Mutating a nanobody against a ferritin family protein

The target was a ferritin family protein from Bacillota.

Target sequence: MKSLEYAIQMERDGEKYYLEQAELYKGTHLAQVFRMLARDEQEHARILERHKGKLEYSLEEGQAYPAFQSVFQNLAAFEVEIKSIPEHLDVYEQALKMEEASIKLYQEMLAEAENEGARRLFTFLVEQERQHQEVFAQVVEHLRKAEQWVESAEFGRREEY

Starting nanobody, numbered sequentially along the chain: QVQLQESGGGLVQSGGSLRLSCAASRNTISDLEVGWYRQAPGNQRELVASISLFGVIKYVDSVKGRFTISRDIAENTVYLQMNSLNPEDTAVYYCKGERIANFRLSDYWGKGTQVTVSS

In silico complex, binder last:
Amino acid sequence: MKSLEYAIQMERDGEKYYLEQAELYKGTHLAQVFRMLARDEQEHARILERHKGKLEYSLEEGQAYPAFQSVFQNLAAFEVEIKSIPEHLDVYEQALKMEEASIKLYQEMLAEAENEGARRLFTFLVEQERQHQEVFAQVVEHLRKAEQWVESAEFGRREEY
Amino acid sequence: QVQLQESGGGLVQSGGSLRLSCAASRNTISDLEVGWYRQAPGNQRELVASISLFGVIKYVDSVKGRFTISRDIAENTVYLQMNSLNPEDTAVYYCKGERIANFRLSDYWGKGTQVTVSS
């Protein structure tokens, strides 16, 4: 039960973090993505608590990745929003690291799972956290491409020859 | 601030054994995932063995059956028992601790200990 308690706390810390980000950037499409991430983390904590208590639960797909895909298709508006966050790359890279840490944790719990119910739960959680990872991987990649484009345009216009 | 200190390196003949220790500051070993890494000159640092917060152990294929990682919470130390050493095991060995708290991952590295395996 120590690993379950640890996972529950990690999910609750993630919920809190994403709610804080949603509030900081309220009124944006990005804030909606953060709210959906927080909701997904809350649901993960709930199903882990029920699993620990040997109660029934259902495994339903998270809402963050579909919300992100909807926003990401309108790239111009989304790009303005993600660039408006102070230290924007650091914020997204930290979130990416934490989603990667969650995947690693659930893969370890999956490898040690003792029954089919636990295997289904941790397989599901690995996939859900991979979707969260993909959100931040795409944001980070997009921001790096945008910085490369700006740097290339500035370098090409600069008279160094 | 977690501090890690490796010890137990040295020179050993091929086929020999060494036991590396990674001592953590302030009774923090129980809060860490710990990995042993090694780096030979001119190479990237590579994972050798790890022990998760919950005791899940991993080894790279090249050391399976020869190396054993263990954690002693009372001694606040992680060990790497290295048996059947060969010259390919020659490297600086580093201890890495990873800690997750408040939705933040922190990495801590030791300074390294040299292992040299002679033929």
């Amino acid at each position: 039960m120590k690993s379950l308690e640890y996972a529950i706390q990690m999910e609750r810390d993630g919920e809190k973090y994403y709610l804080e980000q949603a509030e900081l950037y309220k009124g944006t499409h990005l804030a909606q993505v953060f709210r959906m991430l927080a909701r997904d983390e809350q649901e993960h904590a709930r199903i882990l608590e029920r699993h620990k208590g040997k109660l029934e639960y259902s495994l339903e797909e998270g809402q963050a990745y579909p919300a992100f895909q909807s926003v990401f298709q309108n790239l111009a508006a989304f790009e303005v929003e993600i660039k408006s966050i102070p230290e924007h790359l650091d914020v997204y890279e930290q979130a990416l690291k934490m989603e990667e840490a969650s995947i690693k944790l659930y893969q370890e719990m999956l490898a040690e799972a003792e029954n089919e119910g636990a295997r289904r739960l941790f397989t599901f959680l690995v996939e859900q956290e991979r979707q969260h990872q993909e959100v931040f991987a795409q944001v980070v990649e997009h921001l790096r491409k945008a910085e490369q484009w700006v740097e290339s345009a500035e370098f090409g216009r600069r008279e160094e020859y | 601030q977690v501090q890690l200190q490796e010890s137990g390196g040295g020179l050993v003949q091929s086929g020999g054994s060494l036991r590396l220790s990674c001592a953590a500051s302030r009774n923090t070993i129980s809060d860490l995932e710990v990995g042993w890494y090694r780096q030979a000159p001119g190479n990237q640092r590579e994972l050798v063995a790890s022990i998760s917060l919950f005791g899940v152990i991993k080894y790279v294929d090249s050391v399976k059956g020869r190396f054993t990682i263990s954690r002693d919470i009372a001694e606040n130390t992680v060990y790497l028992q290295m048996n059947s050493l060969n010259p390919e095991d020659t490297a600086v060995y580093y201890c890495k601790g990873e800690r997750i708290a408040n939705f933040r991952l922190s990495d801590y590295w030791g300074k390294g200990t040299q292992v040299t395996v002679s033929s």

Every structure here was predicted, and every verdict on binding was computed from those models rather than measured.

The first variant changed Asn102 to Lys in the binder's CDR3 loop, where the asparagine made a backbone hydrogen bond to target Asp13. The mutation greatly weakened predicted affinity, and the model could not place the binder reliably. Lysine near an aspartate looks attractive, but asparagine adopts backbone conformations that most residues disfavor, and the loop may have depended on that. The starting design remained the parent sequence.

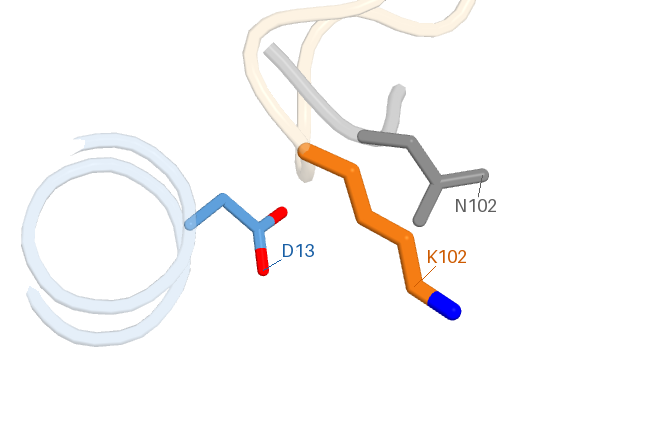
Asn102 to Lys near target Asp13, with the old side chain gray, the new one orange and target residues blue. Throughout, dashed lines are the polar contacts of just the one model drawn; the text follows the consensus of the predictions, so the two can differ.

Next door, binder Phe103 was changed to Asn. Its ring had rested against target Asp13, Gly14, Tyr17, Tyr18 and Met98. The variant was predicted to bind far less strongly than the parent sequence, with no dependable pose. Glycine leaves room on a helix surface for a ring, and a small polar amide probably could not fill that space.

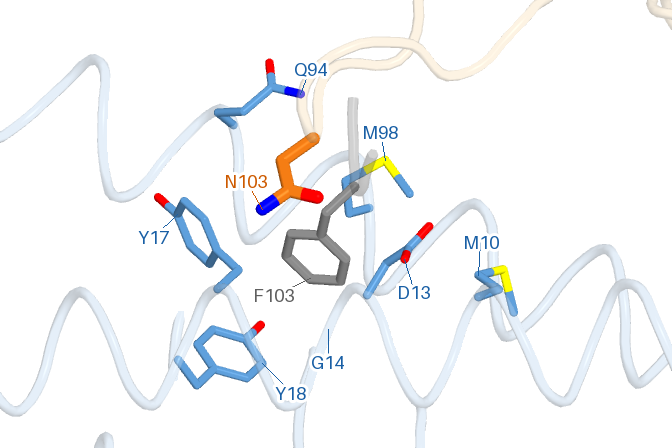
Phe103 to Asn on the parent's pose, with target Asp13, Gly14, Tyr17, Tyr18 and Met98.

In CDR2, binder Phe54, which lay against target Lys2, Ser3, Tyr6 and Leu105, became Glu. Carrying this mutation, the binder formed a much weaker modelled interaction, and its placement was uncertain. The likely cost was putting a charge on a partly hydrophobic patch close to target Glu108.

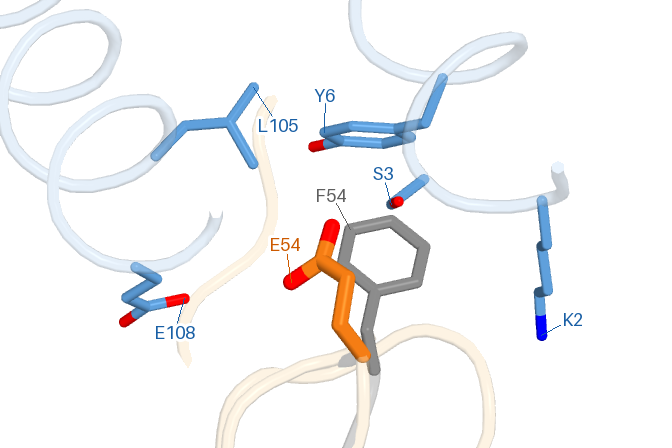
Phe54 to Glu on the parent's pose, with target Lys2, Ser3, Tyr6, Leu105 and Glu108.

Binder Ser52 in CDR2 only grazed target Glu108, and was changed to Asp. Predicted affinity fell sharply, and no reliable complex emerged. Two neighboring carboxylates may have repelled each other, or the position may have had little room to spare.

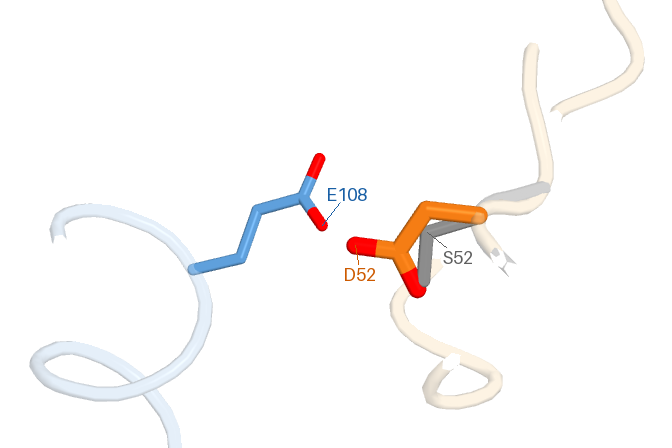
Ser52 to Asp on the parent's pose, with target Glu108.

Another variant changed binder Asn102 to Asp, again at the backbone hydrogen bond to target Asp13. It was predicted to bind far less strongly than the parent sequence and had no settled pose. Aspartate nearly matches asparagine in shape, so repulsion from Asp13 was a plausible cause. Neither charge had suited this position.

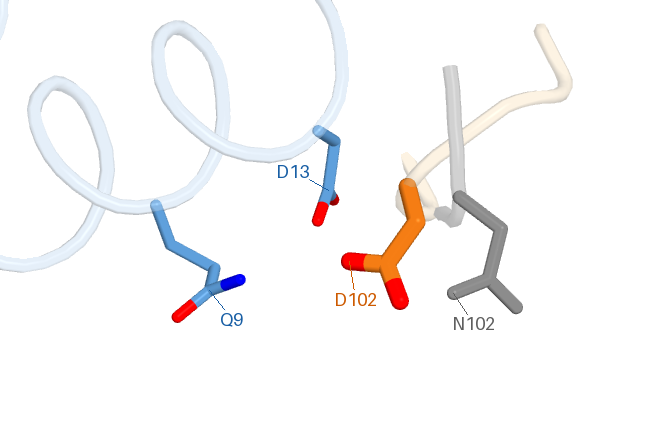
Asn102 to Asp on the parent's pose, with target Gln9 and Asp13.

Binder Phe54 to Ile replaced the ring that touched target Lys2, Ser3, Tyr6 and Leu105 with a branched aliphatic group. The modelled interaction was stronger, and this variant became the parent sequence. Ile54 lay against target Ser3, Glu108 and Met109. Over in CDR3, binder Phe103 gained contact with target Ala95 and a backbone hydrogen bond to target Gln94, to which binder Arg104 also hydrogen bonded. The smaller hydrophobic residue may have let the whole nanobody settle differently.

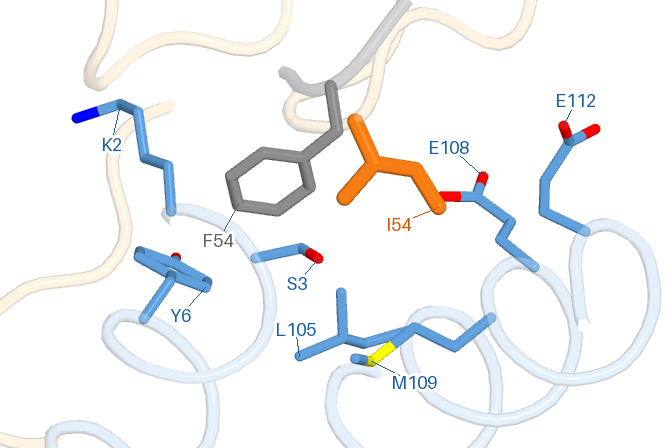
Phe54 to Ile, with target Lys2, Ser3, Tyr6, Leu105, Glu108 and Met109.

Binder Val56, a CDR2 residue resting on target Glu108, was changed to Lys. This weakened predicted affinity, so the parent sequence stood. Lys56 held no consistent contact with the target, despite the glutamates nearby. A long, flexible side chain can remain in solvent, and this one apparently gave up valine's contact without gaining a salt bridge.

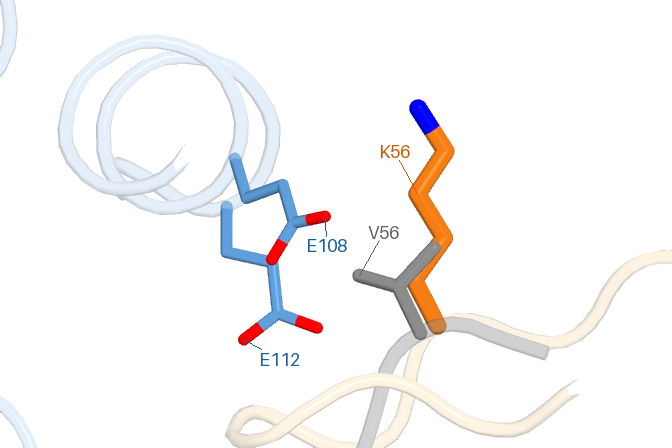
Val56 to Lys, with target Glu108 and Glu112.

Two CDR3 mutations came together in binder Asn102 to Asp and Leu105 to Lys. The asparagine had its backbone bond to target Asp13, while the leucine brushed target Met98. The variant was predicted to bind far less strongly, and could not be positioned with confidence. Asp102 had already been damaging alone, so little could be learned about Lys105 except that it offered no rescue.

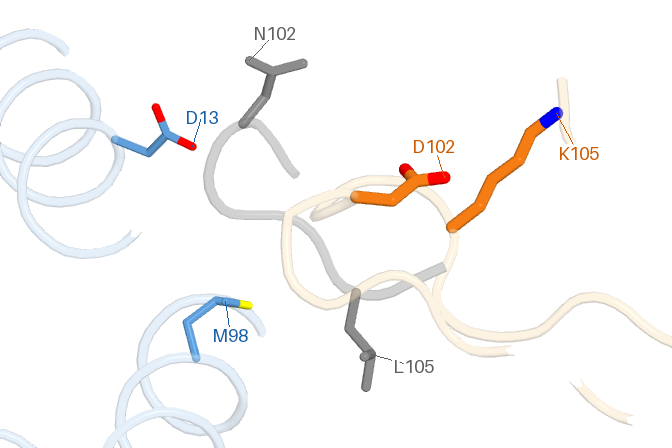
Asn102 to Asp and Leu105 to Lys on the parent's pose, with target Asp13 and Met98.

Binder Phe103 to Leu was paired with Arg104 to Tyr. Phe103 had filled its site around target Gly14, Tyr17, Tyr18 and Met98, and both residues had hydrogen bonded to target Gln94. The modelled interaction was far weaker than the parent's, with no trustworthy pose. Leucine may have been a poor substitute for a broad, flat ring, although losing the arginine could also have contributed.

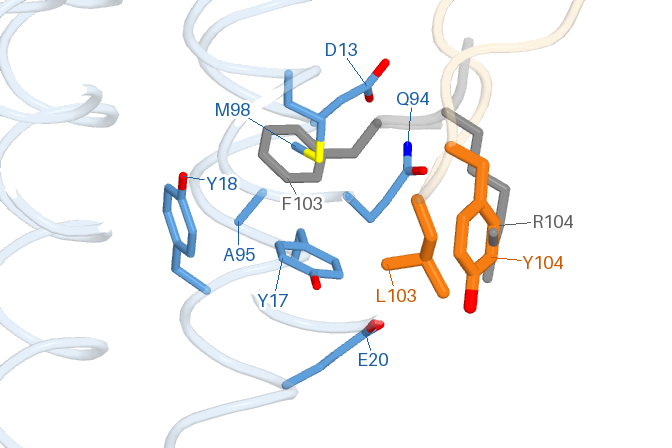
Phe103 to Leu and Arg104 to Tyr, with target Asp13, Tyr17, Tyr18, Gln94 and Met98.

The next variant combined binder Ser30 to Glu, in CDR1, with Ile54 to Leu. Ser30 had just reached target Lys2, and Ile54 had touched target Ser3, Glu108 and Met109. Predicted affinity stayed about the same, and the parent sequence was kept. Glu30 formed a salt bridge with Lys2 and Leu54 added contact with target Leu105, but binder Arg104 lost its hydrogen bond to target Gln94. The gains and loss may have cancelled, and exposed salt bridges often contribute little.

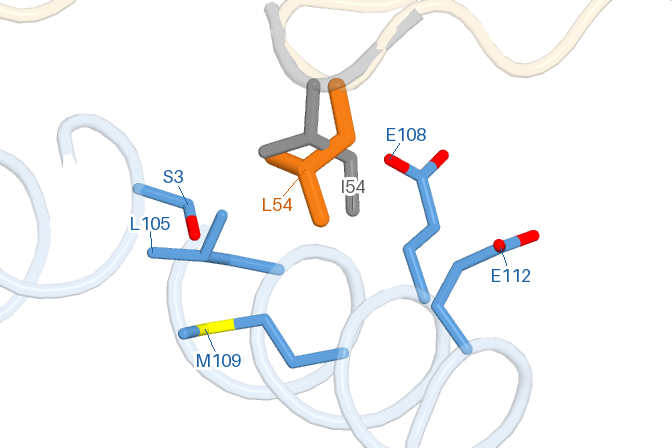
Ile54 to Leu, with target Ser3, Leu105, Glu108 and Met109.

In CDR3, binder Glu98 to Ile accompanied Phe103 to Trp. Glu98 had no persistent target contact, whereas Phe103 sat among target Asp13, Gly14, Tyr17, Tyr18, Ala95 and Met98. The variant was predicted to bind more strongly and became the parent sequence. Trp103 kept the backbone bond to target Gln94 and most of the packing, losing Ala95 but reaching target Met10 and Glu99. Binder Ile54 also picked up target Leu105. The larger ring plausibly filled the site better, though Ile98, which likewise made no steady contact, could have helped by shaping the loop or removing a negative charge.

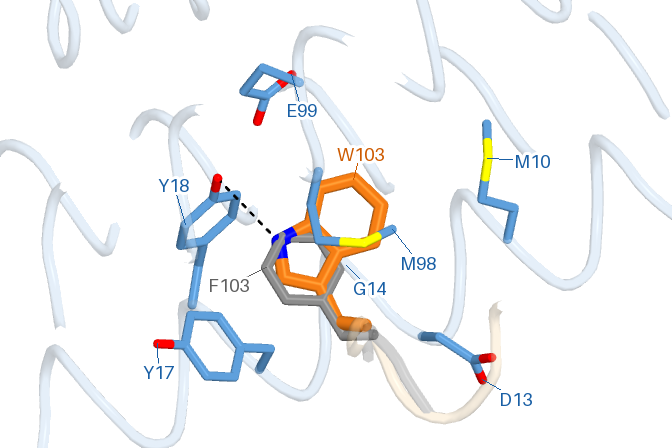
Phe103 to Trp, with target Met10, Asp13, Gly14, Tyr17, Tyr18, Met98 and Glu99.

Binder Ser52 to Met was then combined with Arg104 to Glu. By now Ser52 hydrogen bonded to target Glu108, while Arg104 only skimmed target Gln94 and Met98. Carrying both mutations, the binder formed a much weaker modelled interaction and lacked a reliable pose. Methionine removed the hydroxyl and added bulk, and glutamate brought negative charge toward a face with several acidic residues. Either could have been responsible.

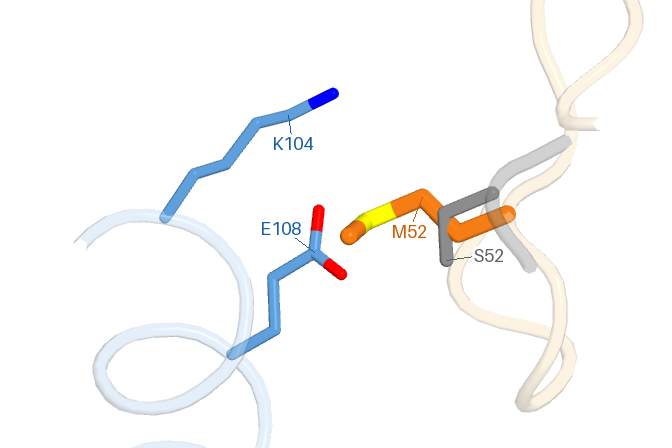
Ser52 to Met on the parent's pose, with target Lys104 and Glu108.

Binder Leu53 to Val, in CDR2, came with Leu105 to Ile. Leu53 had rested on target Tyr6, and binder Leu105 had made only glancing contact with target Met98 and Ala101. The pair improved predicted affinity and was carried forward as the parent sequence. Val53 stayed on Tyr6, while Ile105 packed against target Lys97 and Met98. That closer fit offered one explanation, but neither mutation was tested alone.

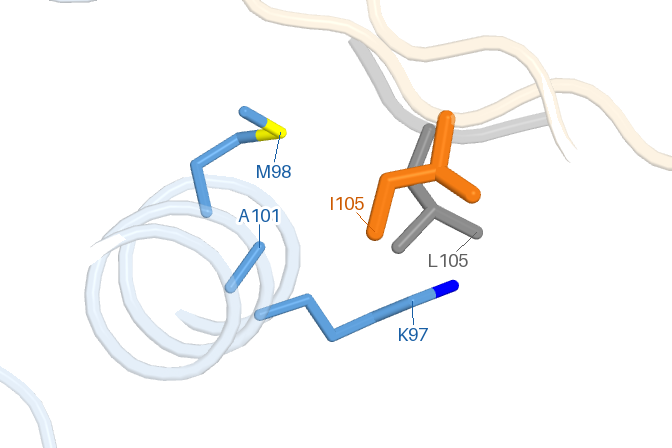
Leu105 to Ile, with target Lys97, Met98 and Ala101.

Another CDR3 variant changed binder Ile100 to Tyr and Arg104 to Asp. Ile100 had packed against target Met98, and Arg104 had lain at the fringe of target Gln94 and Met98. It was predicted to bind far less strongly than the parent sequence, with its position unresolved. Tyrosine may have crowded the space beside Met98, or the charge reversal at 104 may have been unfavorable.

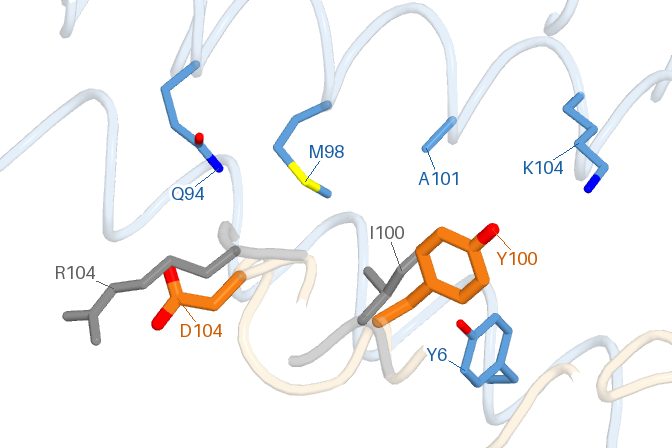
Ile100 to Tyr and Arg104 to Asp on the parent's pose, with target Tyr6, Gln94, Met98 and Ala101.

Binder Ser52 to Val was tried with Ile54 to Leu. The serine had hydrogen bonded to target Glu108, and the isoleucine had touched target Ser3, Leu105, Glu108 and Met109. The modelled interaction was far weaker, and no convincing pose was found. Since Leu54 had been tolerated in an earlier pair, suspicion fell on Val52, which is bulkier than serine and has no hydroxyl to offer the glutamate.

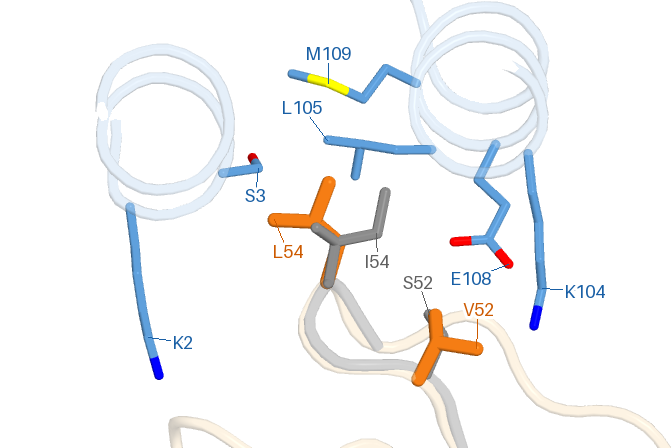
Ser52 to Val and Ile54 to Leu on the parent's pose, with target Ser3, Leu105, Glu108 and Met109.

Binder Ile54 to Leu, at the same site, was next paired with Val56 to Ser. Val56 had lain against target Glu108 and Glu112. Predicted affinity was essentially unchanged, and the parent sequence stayed. Leu54 touched only target Ser3 and Leu105, Ser56 kept Glu108, and binder Glu33 no longer sat close to the like charge of Glu108. Relief of that repulsion may have offset the reduced packing.

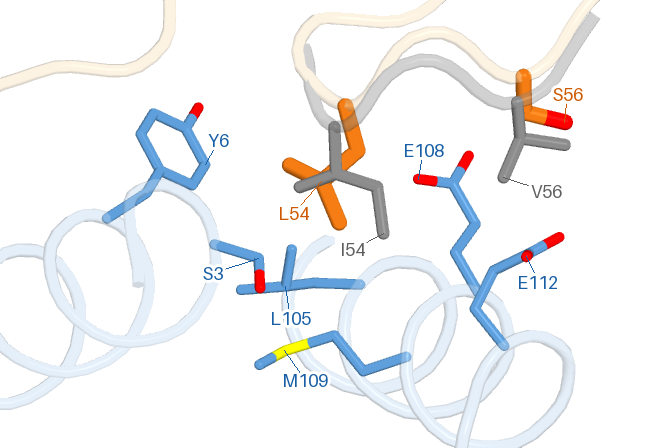
Ile54 to Leu and Val56 to Ser, with target Ser3, Leu105, Glu108, Met109 and Glu112.

Binder Ile100 to Glu and Asn102 to Asp altered the residues that packed on target Met98 and bonded to target Asp13, respectively. The variant was predicted to bind far less strongly than the parent sequence, and gave no dependable complex. Asp102 could have accounted for this by itself, though a carboxylate against methionine was probably unhelpful too.

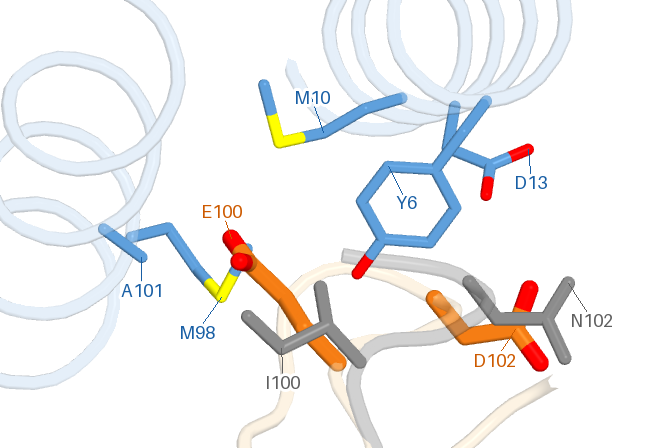
Ile100 to Glu and Asn102 to Asp on the parent's pose, with target Met10, Asp13 and Met98.

Binder Ile100 to Val trimmed one carbon from the side chain resting on target Met98. The modelled interaction roughly matched that of the parent sequence, which was retained. Val100 still packed against Met98, suggesting that a compact, branched hydrophobic residue was enough.

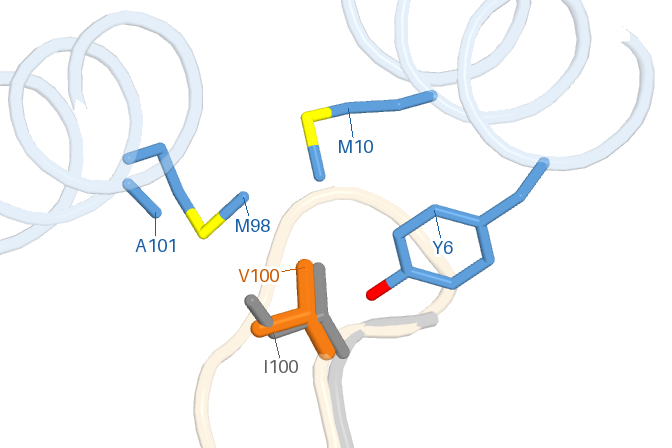
Ile100 to Val, with target Tyr6, Met10, Met98 and Ala101.

The best design overall carried Leu53 to Val, Phe54 to Ile, Glu98 to Ile, Phe103 to Trp and Leu105 to Ile. It had a confidently modelled interface and was predicted to bind far more strongly than the starting nanobody.

Final sequence: QVQLQESGGGLVQSGGSLRLSCAASRNTISDLEVGWYRQAPGNQRELVASISVIGVIKYVDSVKGRFTISRDIAENTVYLQMNSLNPEDTAVYYCKGIRIANWRISDYWGKGTQVTVSS

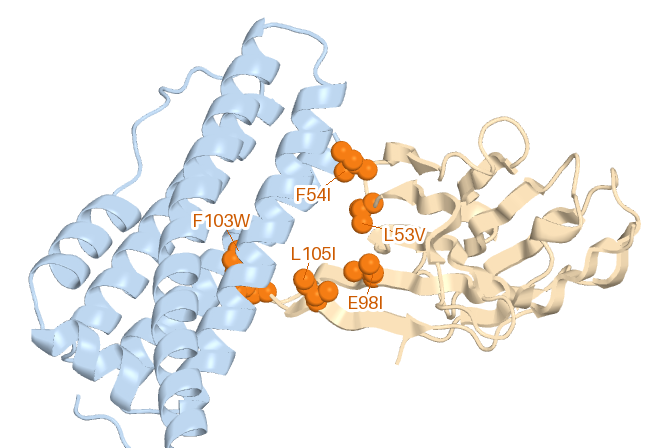
The final complex, with the target pale blue, the binder pale orange and side chains that differ from the start as orange spheres.

On this helical face of the target, the predictions favored a large aromatic residue at binder position 103, with tryptophan in the best design spanning target Met10, Gly14, Tyr17, Tyr18 and Met98. Beside it they favored Asn102, with its backbone bond to target Asp13, and compact hydrophobic residues around target Met98: isoleucine or valine at 100 and isoleucine at 105. In CDR2 they favored valine at 53 against target Tyr6, isoleucine or perhaps leucine at 54 against target Leu105, and a small serine at 52 bonding to target Glu108. Position 56 accepted valine, or serine alongside Leu54. Binder Glu33 kept a salt bridge to target Lys104 but was never varied.

The predictions argued against smaller, nonaromatic residues at 103, larger ones at 52, acidic ones at 54, either charge at 102 and lysine at 56. Variants that replaced Arg104 or put tyrosine or glutamate at 100 also fared badly, though always with a second mutation present. Overall, the models favored well-fitted hydrophobic side chains, and no variant that added a charged residue improved predicted binding.